Designing an antibody Fv against thioredoxin

The starting design is an antibody Fv directed at thioredoxin from Nonlabens. All structures and outcomes here are computed predictions, and none comes from an experiment.

Target sequence: MSKFGELINTEKPVLLSFFTEWNEESQSMQDILKNVAATLGDQAKVIKINVDKNVELSNALRIKTLPTFILYKSGEMMWRQSGIQDGNALVTLLQQYS

Starting design: VH: QVQLKESGPGLVAPSQSLSITCTVSGFSLTSYHVHWVRQPPGKGLEWLGVIFRRGKTYYNSALMSRLSINRDNSKSQVFLKLNSLQTDDTAIYYCARTRGRDSGEMAYWGQGTLVTVSA VL: DIQMTQSPASLSASVGETVTITCRASENIDRILAWYQHKQGKSPQLLVYNANTLAEGVPSRFSGSGSGTQFSLKINSLQPEDFGSYYCQHPEPSSNTFGGGTKLEIK

In silico complex, binder last:
């Protein structure tokens, strides 16, 4: 479990955002997620995962609709939601776990 | 069953515009992307453009000054328009639906319609 | 723009033989590559996506492989219905580039 496990096994909260170049809703989140990452700085990680480049992982996590967001802390899934998210709500969420 | 069918003019004179209609059934145009592809006689497949399920369009950069894709969701129709026709625009024109809602591969194809550009 | 180079351009083979068609991308495209079959007078058919995943209904004698810039389509034990043209394609919204095609003819 070196690739994905290492990504999520940190004390900082890690927000995973699943997207494709083919999904308009997840594309609309890109600037919002950039601002969320900038606001949180070192308090959290925001990582975009391209489903087309990570098919096995996306199937194992049962990613059905896009965008999908999953928050991990210390390897444990703490929160999951599908659909467009409000940037301020994501900042508040990540601060709660940071 | 997913079906797509192209309907075009058959023969068109150079310098005029080509209009082709793709009529779909078995799915909603708001649920899947639809591509246009053509094949000139004796040549390979050439991608023309795509209209996304939410309406965003992308075009082959070589043709984008002459090409537009529009649709009427209530009639289940996608429209291809190609302006300033030349004889090398002669081809079989296809519309195709993607495999999934958020994928790009073309899994369902129309039968194609031949368009000949000739004086 | 990403260019897809297919080889060979044409190939003759007999029923029962195994053939391999290759596709090379001008830059790294990970595994974002599809294969299509196109028989004259018919519509194209998706065979493989994500480089090595068979599309629904495609016989297991077809297989895709590769990543990065080098990809292959292998057809084991050719059947009469397999003769036709084969295209690779990189599906990306702004590009969607096809290879030049490989025509597979009966020997």
């Amino acid at each position: 479990m070196s690739k994905f496990g290492e990504l999520i096994n940190t004390e900082k909260p890690v927000l995973l955002s699943f997207f494709t170049e083919w999904n308009e809703e997840s594309q609309s989140m890109q600037d919002i997620l950039k601002n969320v990452a900038a606001t949180l700085g070192d308090q959290a990680k925001v990582i975009k995962i391209n489903v087309d480049k990570n098919v096995e992982l996306s199937n194992a996590l049962r990613i059905k609709t896009l965008p999908t967001f999953i928050l991990y802390k210390s390897g444990e899934m703490m929160w999951r939601q599908s659909g467009i998210q409000d940037g301020n709500a994501l900042v508040t969420l990540l601060q709660q776990y940071s | 069953q997913v079906q797509l069918k192209e309907s075009g003019p058959g023969l068109v004179a150079p310098s005029q515009s080509l209009s082709i209609t793709c009529t779909v059934s078995g799915f909603s145009l708001t649920s899947y992307h639809v591509h246009w592809v053509r094949q000139p006689p004796g040549k390979g497949l050439e991608w023309l453009g795509v209209i996304f399920r939410r309406g965003k369009t992308y075009y082959n950069s070589a043709l984008m000054s002459r090409l537009s894709i529009n649709r009427d969701n209530s009639k289940s129709q996608v429209f291809l328009k190609l302006n300033s026709l030349q004889t090398d625009d002669t081809a079989i024109y296809y519309c195709a639906r993607t495999r999934g809602r958020d994928s790009g591969e073309m899994a369902y194809w129309g039968q194609g319609t031949l368009v000949t550009v000739s004086a | 723009d990403i260019q897809m180079t297919q080889s060979p351009a044409s190939l003759s083979a007999s029923v029962g033989e195994t053939v391999t068609i290759t596709c090379r991308a001008s830059e790294n495209i990970d595994r974002i590559l599809a294969w299509y079959q196109h028989k004259q007078g018919k519509s194209p058919q998706l065979l493989v996506y994500n480089a090595n995943t068979l599309a629904e209904g495609v016989p297991s004698r077809f297989s895709g492989s590769g990543s990065g810039t080098q990809f292959s389509l292998k057809i084991n034990s050719l059947q009469p219905e397999d003769f036709g043209s084969y295209y690779c394609q990189h599906p990306e919204p702004s590009s969607n580039t096809f290879g030049g095609g490989t025509k597979l003819e009966i020997k």

HC and LC mark the binder's heavy and light chains, each numbered sequentially rather than by an antibody scheme. Target Trp22 lies among HC His33, His35 and Phe52 and LC Pro91, Pro93 and Asn96. HC Arg53 and Arg54 form salt bridges with target Glu25, while HC Asp102 rests against target Asn23 and Leu66. LC Asp30 pairs with target Lys53, and LC Ile32 contacts target Asp52 and Lys53.

1. Problem: What does LC Glu92Ser, in CDR-L3, do? Solution: Predicted binding is essentially unchanged. Glutamate only grazes target Trp22, whereas serine hydrogen-bonds to target Glu21. Meanwhile, target Trp22 gains contact with HC Asp102 and loses it with LC Asn96. These exchanges bring no clear benefit, and the starting design remains the running best.

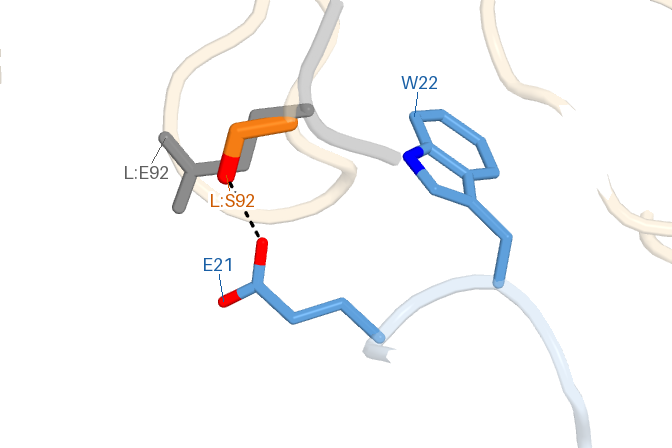
LC Glu92Ser is shown near target Glu21 and Trp22, with the old side chain gray, the new one orange and target residues blue. Here and below, any dashes link polar atoms that lie close in one sampled model; only those that persist from model to model count as bonds in the text.

2. Problem: How does HC Asp102Tyr, in CDR-H3, fare? Solution: It is predicted to strengthen binding and is carried forward. Aspartate hydrogen-bonds to target Asn23 but sits near the like charge of target Glu25. Tyrosine lies against target Asn23, Thr65 and Leu66 and hydrogen-bonds to the Leu66 backbone, while HC Arg53 takes over bonding to Asn23. Relief of repulsion and a fuller fit probably both contribute.

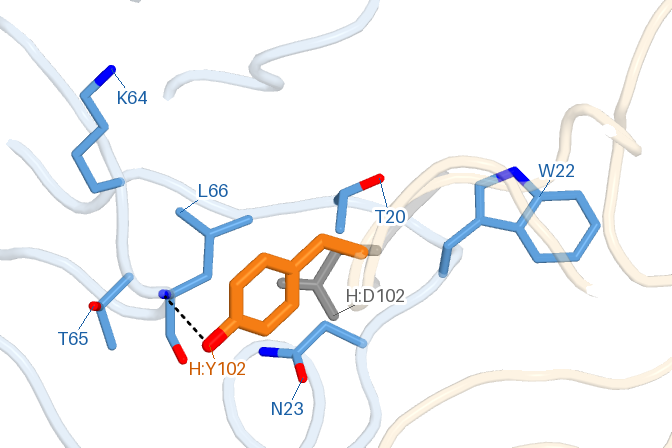
HC Asp102Tyr is shown with target Asn23, Thr65 and Leu66.

3. Problem: What follows from HC Ser103Arg, in CDR-H3? Solution: The predicted effect is negative, so serine stays. Serine has only marginal contact with target Trp22, and arginine forms a salt bridge with target Asp52. The cost of ordering and desolvating a long, charged side chain may exceed what that pairing returns.

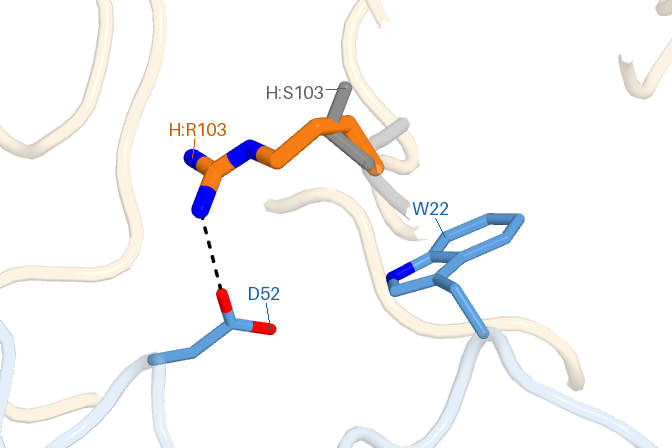
HC Ser103Arg is shown with target Trp22 and Asp52.

4. Problem: What is the effect of HC Arg54Leu, in CDR-H2? Solution: Predicted binding is improved, and leucine joins the running best. The salt bridge to target Glu25 goes, but leucine still rests on target Glu24 and Glu25, and its backbone hydrogen-bonds to Glu24. HC Lys56 also gains a hydrogen bond to target Gln27. The loop may sit better this way, even beside acidic residues.

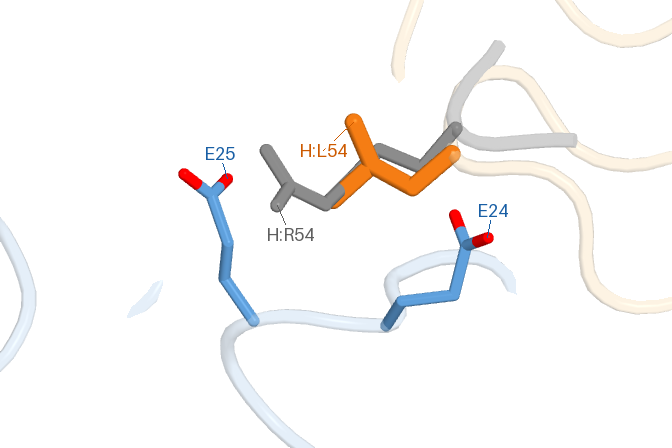
HC Arg54Leu is shown with target Glu24 and Glu25.

5. Problem: How does LC Pro93Val, in CDR-L3, compare with the running best? Solution: It is inferior by the score and is dropped. Both side chains lie against target Glu21 and Trp22, so the contacts do not explain the difference. Proline's restricted backbone may help hold the loop in shape.

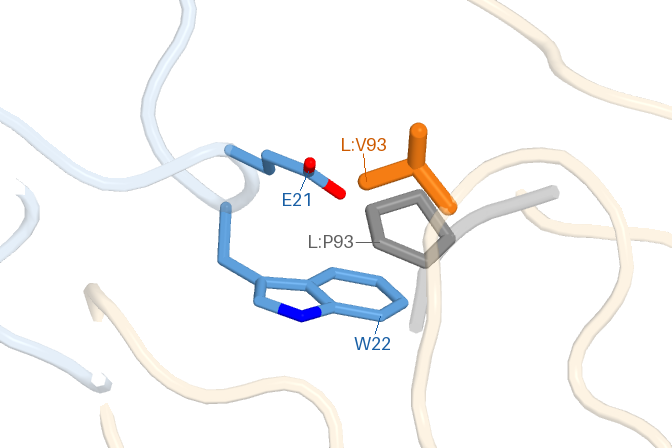
LC Pro93Val is shown with target Glu21 and Trp22.

6. Problem: What happens with HC Lys56Gln, in CDR-H2? Solution: Predicted binding is greatly reduced, and lysine stays. Glutamine preserves the packing and main-chain hydrogen bond with target Glu24 but loses the hydrogen bond to target Gln27. It also removes a positive charge beside an acidic stretch of the target, which plausibly adds to the penalty.

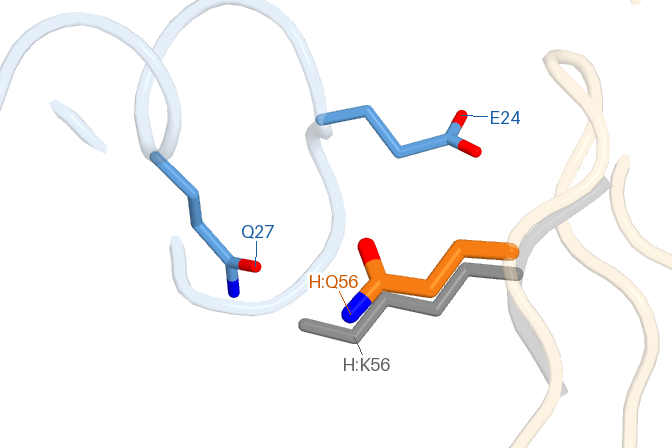
HC Lys56Gln is shown with target Glu24 and Gln27.

7. Problem: What does HC Tyr102Ser do? Solution: It is computed to be strongly unfavorable and is discarded. Serine hydrogen-bonds to target Asn23 and, through its backbone, to target Thr20, but gives up tyrosine's contacts with target Thr65 and Leu66. HC Arg53, Leu54 and Gly55 also lose interactions with target Asn23, Glu25 and Glu24, respectively. A small polar residue apparently cannot replace the ring's coverage.

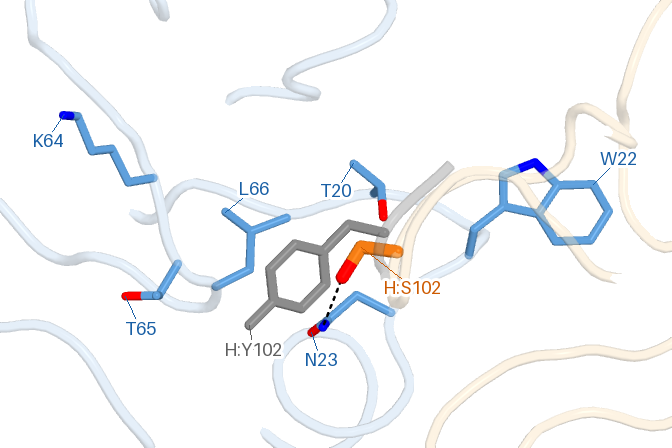
HC Tyr102Ser is shown with target Thr20, Asn23, Thr65 and Leu66.

8. Problem: How does HC Ser103Val + LC Asn50Met + LC Glu92Ser, spanning CDR-H3, L2 and L3, fare? Solution: The combination is superior by the score and becomes the running best. These positions make only glancing contacts before and after. HC Val103 remains near target Trp22, LC Met50 brushes target Asp52 as well as Val55, and LC Ser92 brushes target Glu21 as well as Trp22. LC Ile32 loses its packing against target Lys53. The contacts do not explain the gain, and this trial alone cannot credit any single edit.

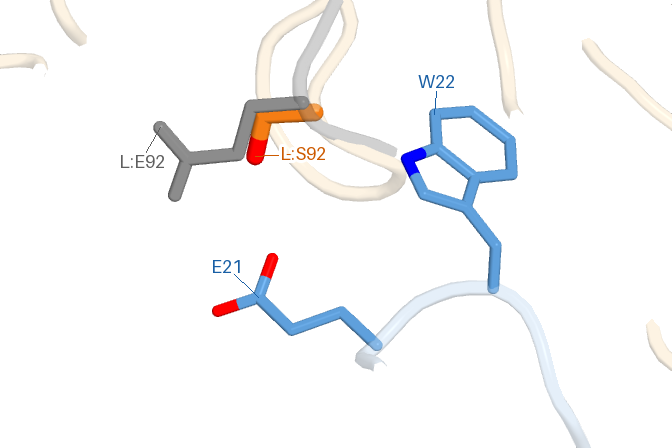
LC Glu92Ser is shown with target Glu21 and Trp22.

9. Problem: What follows from HC Tyr102Phe? Solution: It is predicted to weaken binding, so tyrosine is retained. Phenylalanine still covers target Asn23, Thr65 and Leu66, but it lacks the hydroxyl and makes no hydrogen bond to the Leu66 backbone. A hydrogen bond from HC Tyr58 to target Gln27 also disappears. The hydroxyl therefore seems to contribute beyond the ring's packing.

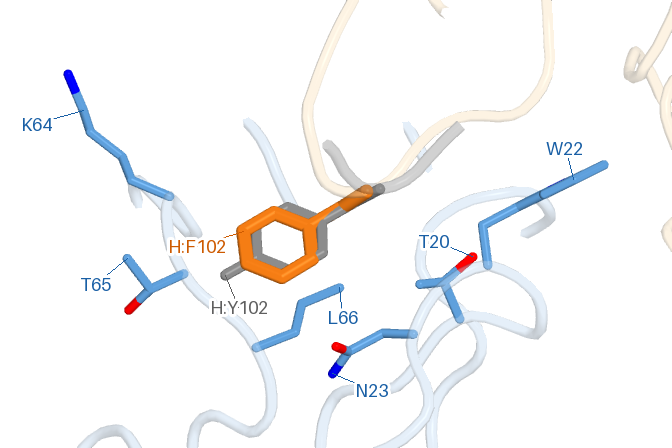
HC Tyr102Phe is shown with target Asn23, Thr65 and Leu66.

10. Problem: What is the effect of HC Phe52Tyr + HC Leu54Lys + HC Lys56His, all in CDR-H2? Solution: Predicted binding is sharply reduced, and none is kept. HC Tyr52 retains phenylalanine's packing and adds a hydrogen bond to the backbone of target Glu21. HC Lys54 gains a salt bridge to target Glu25 but loses leucine's packing there, and HC His56 hydrogen-bonds to target Glu24. However, the backbones at HC 54 and 56 no longer bond to Glu24, and target Gln27 loses its bonds to HC 56 and Tyr58. These losses may outweigh the gains, though no edit is isolated.

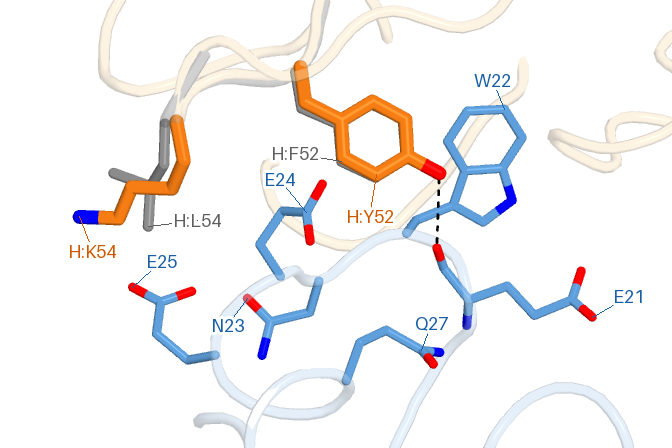
HC Phe52Tyr + HC Leu54Lys is shown with target Glu21, Trp22, Glu24 and Glu25.

11. Problem: What happens with LC Ser92Glu, which restores the starting residue? Solution: The predicted effect is negative, and serine stays. Glutamate skims target Trp22 but loses serine's light contact with target Glu21, while LC Ile32 regains packing against target Lys53. An acid near Glu21 may be unwelcome, but the two residues were about equal in trial 1, so the preference appears to depend on the other edits now present.

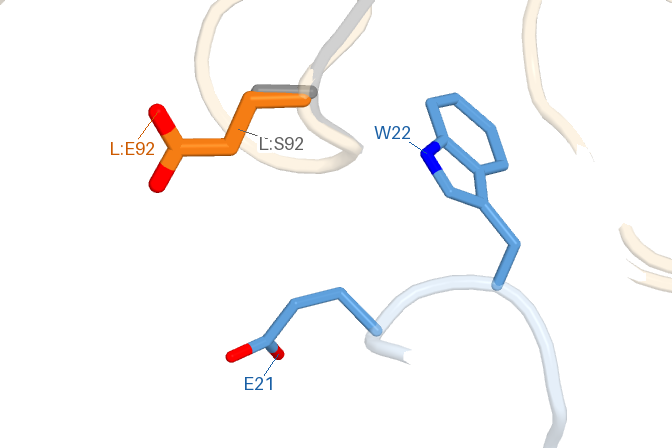
LC Ser92Glu is shown with target Glu21 and Trp22.

12. Problem: How does LC Asp30Glu, in CDR-L1, compare with the running best? Solution: Predicted binding is about the same, and aspartate is retained. In the running best, aspartate rests against target Lys53 without the salt bridge seen at the start, and glutamate does likewise. The position seems to accept either length of acidic side chain.

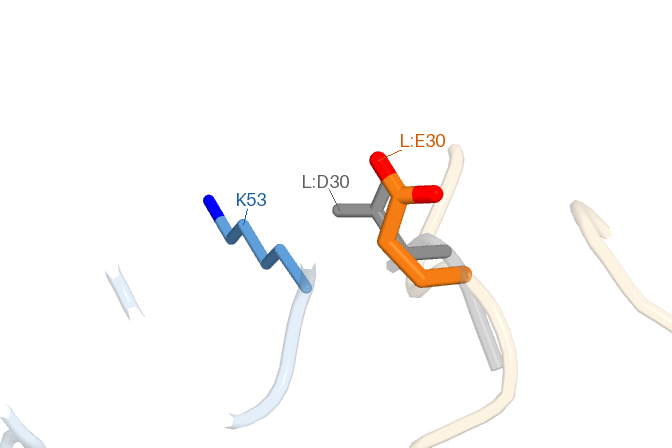
LC Asp30Glu is shown with target Lys53.

13. Problem: What does HC Gly104Asp, in CDR-H3, do? Solution: It is far inferior by the score and is rejected. Glycine lies at the fringe of target Trp22, but the aspartate variant cannot be placed reliably, so its contacts are unknown. There may be no room for a charged side chain, or the loop may need glycine's backbone freedom.

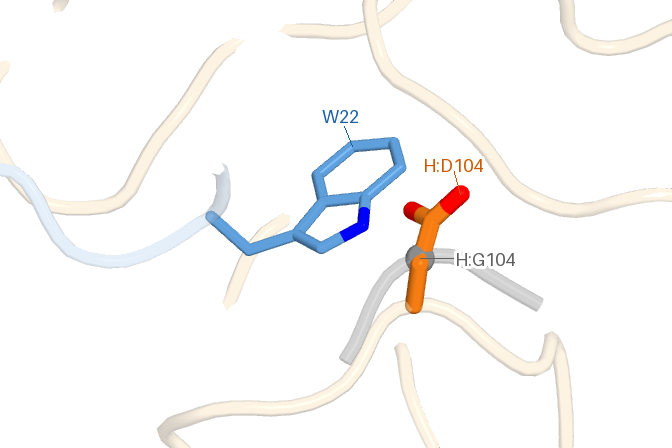
HC Gly104Asp is shown with target Trp22.

14. Problem: What follows from HC His33Gln, in CDR-H1? Solution: It is computed to be unfavorable, so histidine stays. Either residue lies against target Trp22 and hydrogen-bonds to its backbone. With glutamine, the HC Arg53 backbone gains a bond to target Glu24, but LC Asn96 loses its packing against Trp22. The flat histidine ring may shape the tryptophan's pocket better than a flexible amide.

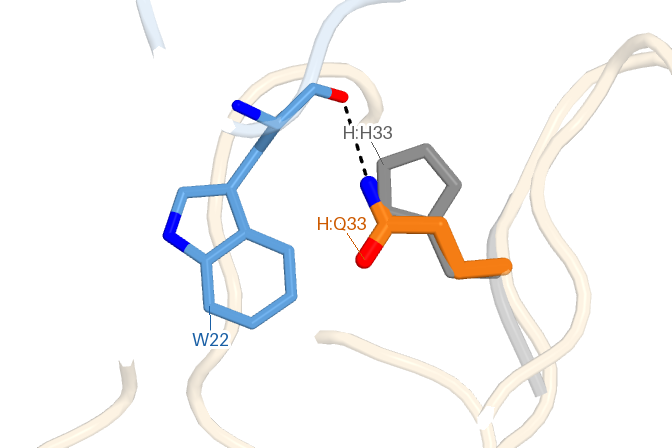
HC His33Gln is shown with target Trp22.

15. Problem: How does HC Tyr102Trp fare? Solution: Predicted binding is reduced, and the running best stands. Tryptophan contacts target Asn23 and Thr65 but loses both packing and hydrogen bonding with target Leu66. HC Arg53, Leu54 and Lys56 also lose interactions with target Asn23, Glu25 and Gln27, respectively. The larger ring seems to fit less well and may disturb CDR-H2.

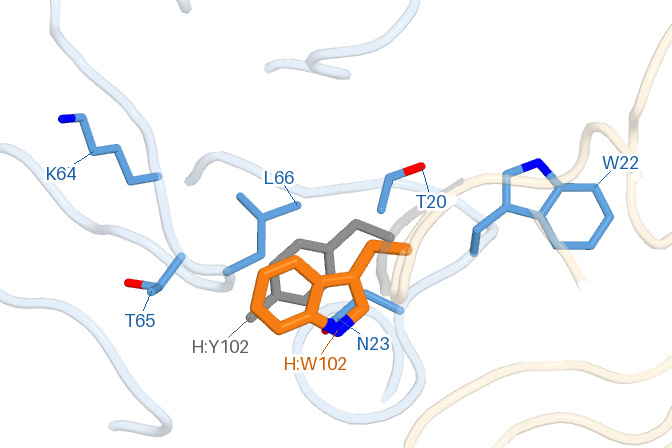
HC Tyr102Trp is shown with target Asn23, Thr65 and Leu66.

16. Problem: What is the effect of HC Lys56Tyr? Solution: It is predicted to weaken binding greatly and is not kept. Tyrosine still lies against target Glu24, but the hydrogen bonds to target Glu24 and Gln27 are gone. New contacts from HC Tyr102 to target Thr20 and from LC Ile32 to target Lys53 do not compensate. As with glutamine, losing lysine's charge and its reach to Gln27 is a likely cause.

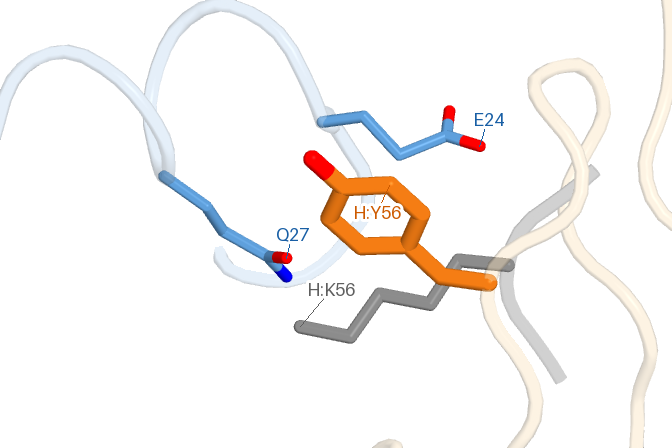
HC Lys56Tyr is shown with target Glu24 and Gln27.

17. Problem: What happens with HC Tyr102Ile? Solution: The predicted effect is negative, and tyrosine stays. Isoleucine nestles against target Thr20, Asn23 and Leu66 but misses target Thr65 and the hydrogen bond to the Leu66 backbone. HC Arg53, HC Leu54 and LC Asn96 also lose interactions with target Asn23, Glu25 and Trp22, respectively. Hydrophobic bulk appears to replace only part of what tyrosine supplies.

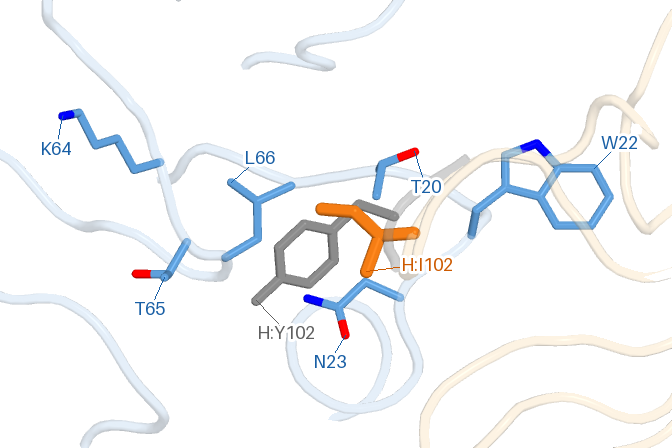
HC Tyr102Ile is shown with target Thr20, Asn23, Thr65 and Leu66.

The overall best is the design from trial 8, carrying HC Arg54Leu + HC Asp102Tyr + HC Ser103Val + LC Asn50Met + LC Glu92Ser. It is far superior to the start by the score, and its interface is predicted with confidence.

Final design: VH: QVQLKESGPGLVAPSQSLSITCTVSGFSLTSYHVHWVRQPPGKGLEWLGVIFRLGKTYYNSALMSRLSINRDNSKSQVFLKLNSLQTDDTAIYYCARTRGRYVGEMAYWGQGTLVTVSA VL: DIQMTQSPASLSASVGETVTITCRASENIDRILAWYQHKQGKSPQLLVYMANTLAEGVPSRFSGSGSGTQFSLKINSLQPEDFGSYYCQHPSPSSNTFGGGTKLEIK

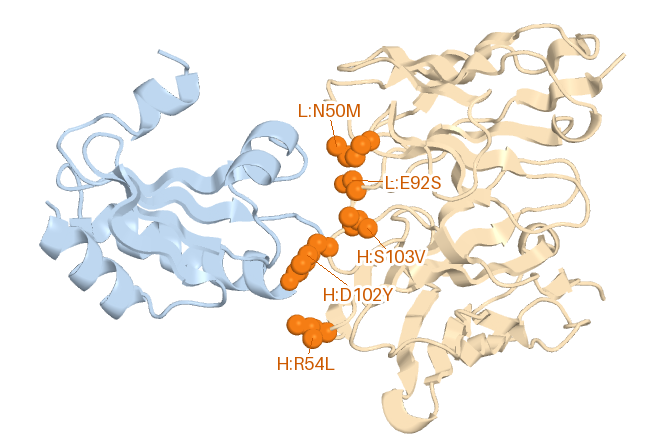
The whole final complex is shown with the target pale blue, the binder pale orange and side chains that differ from the start as orange spheres.

The predictions favor a binder that encloses target Trp22 with HC His33, His35 and Phe52 and LC Pro91, Pro93 and Asn96. They prefer histidine to glutamine at HC 33 and proline to valine at LC 93. At HC 102 they favor tyrosine over every alternative tried, probably because it both covers target Asn23, Thr65 and Leu66 and bonds to the Leu66 backbone.

Along target Glu24, Glu25 and Gln27, the favored CDR-H2 has a salt bridge from HC Arg53, leucine at HC 54, backbone hydrogen bonds to Glu24, and HC Lys56 and Tyr58 reaching Gln27. Elsewhere, LC Arg31 pairs with target Glu56, LC Ile32 rests on target Asp52, either acid serves at LC 30, and serine is preferred to glutamate at LC 92 in the final setting.

The predictions argue most strongly against replacing HC Lys56, shrinking HC Tyr102 to serine or putting aspartate in place of HC Gly104. They also disfavor arginine at HC 103, where an added salt bridge comes with reduced predicted binding.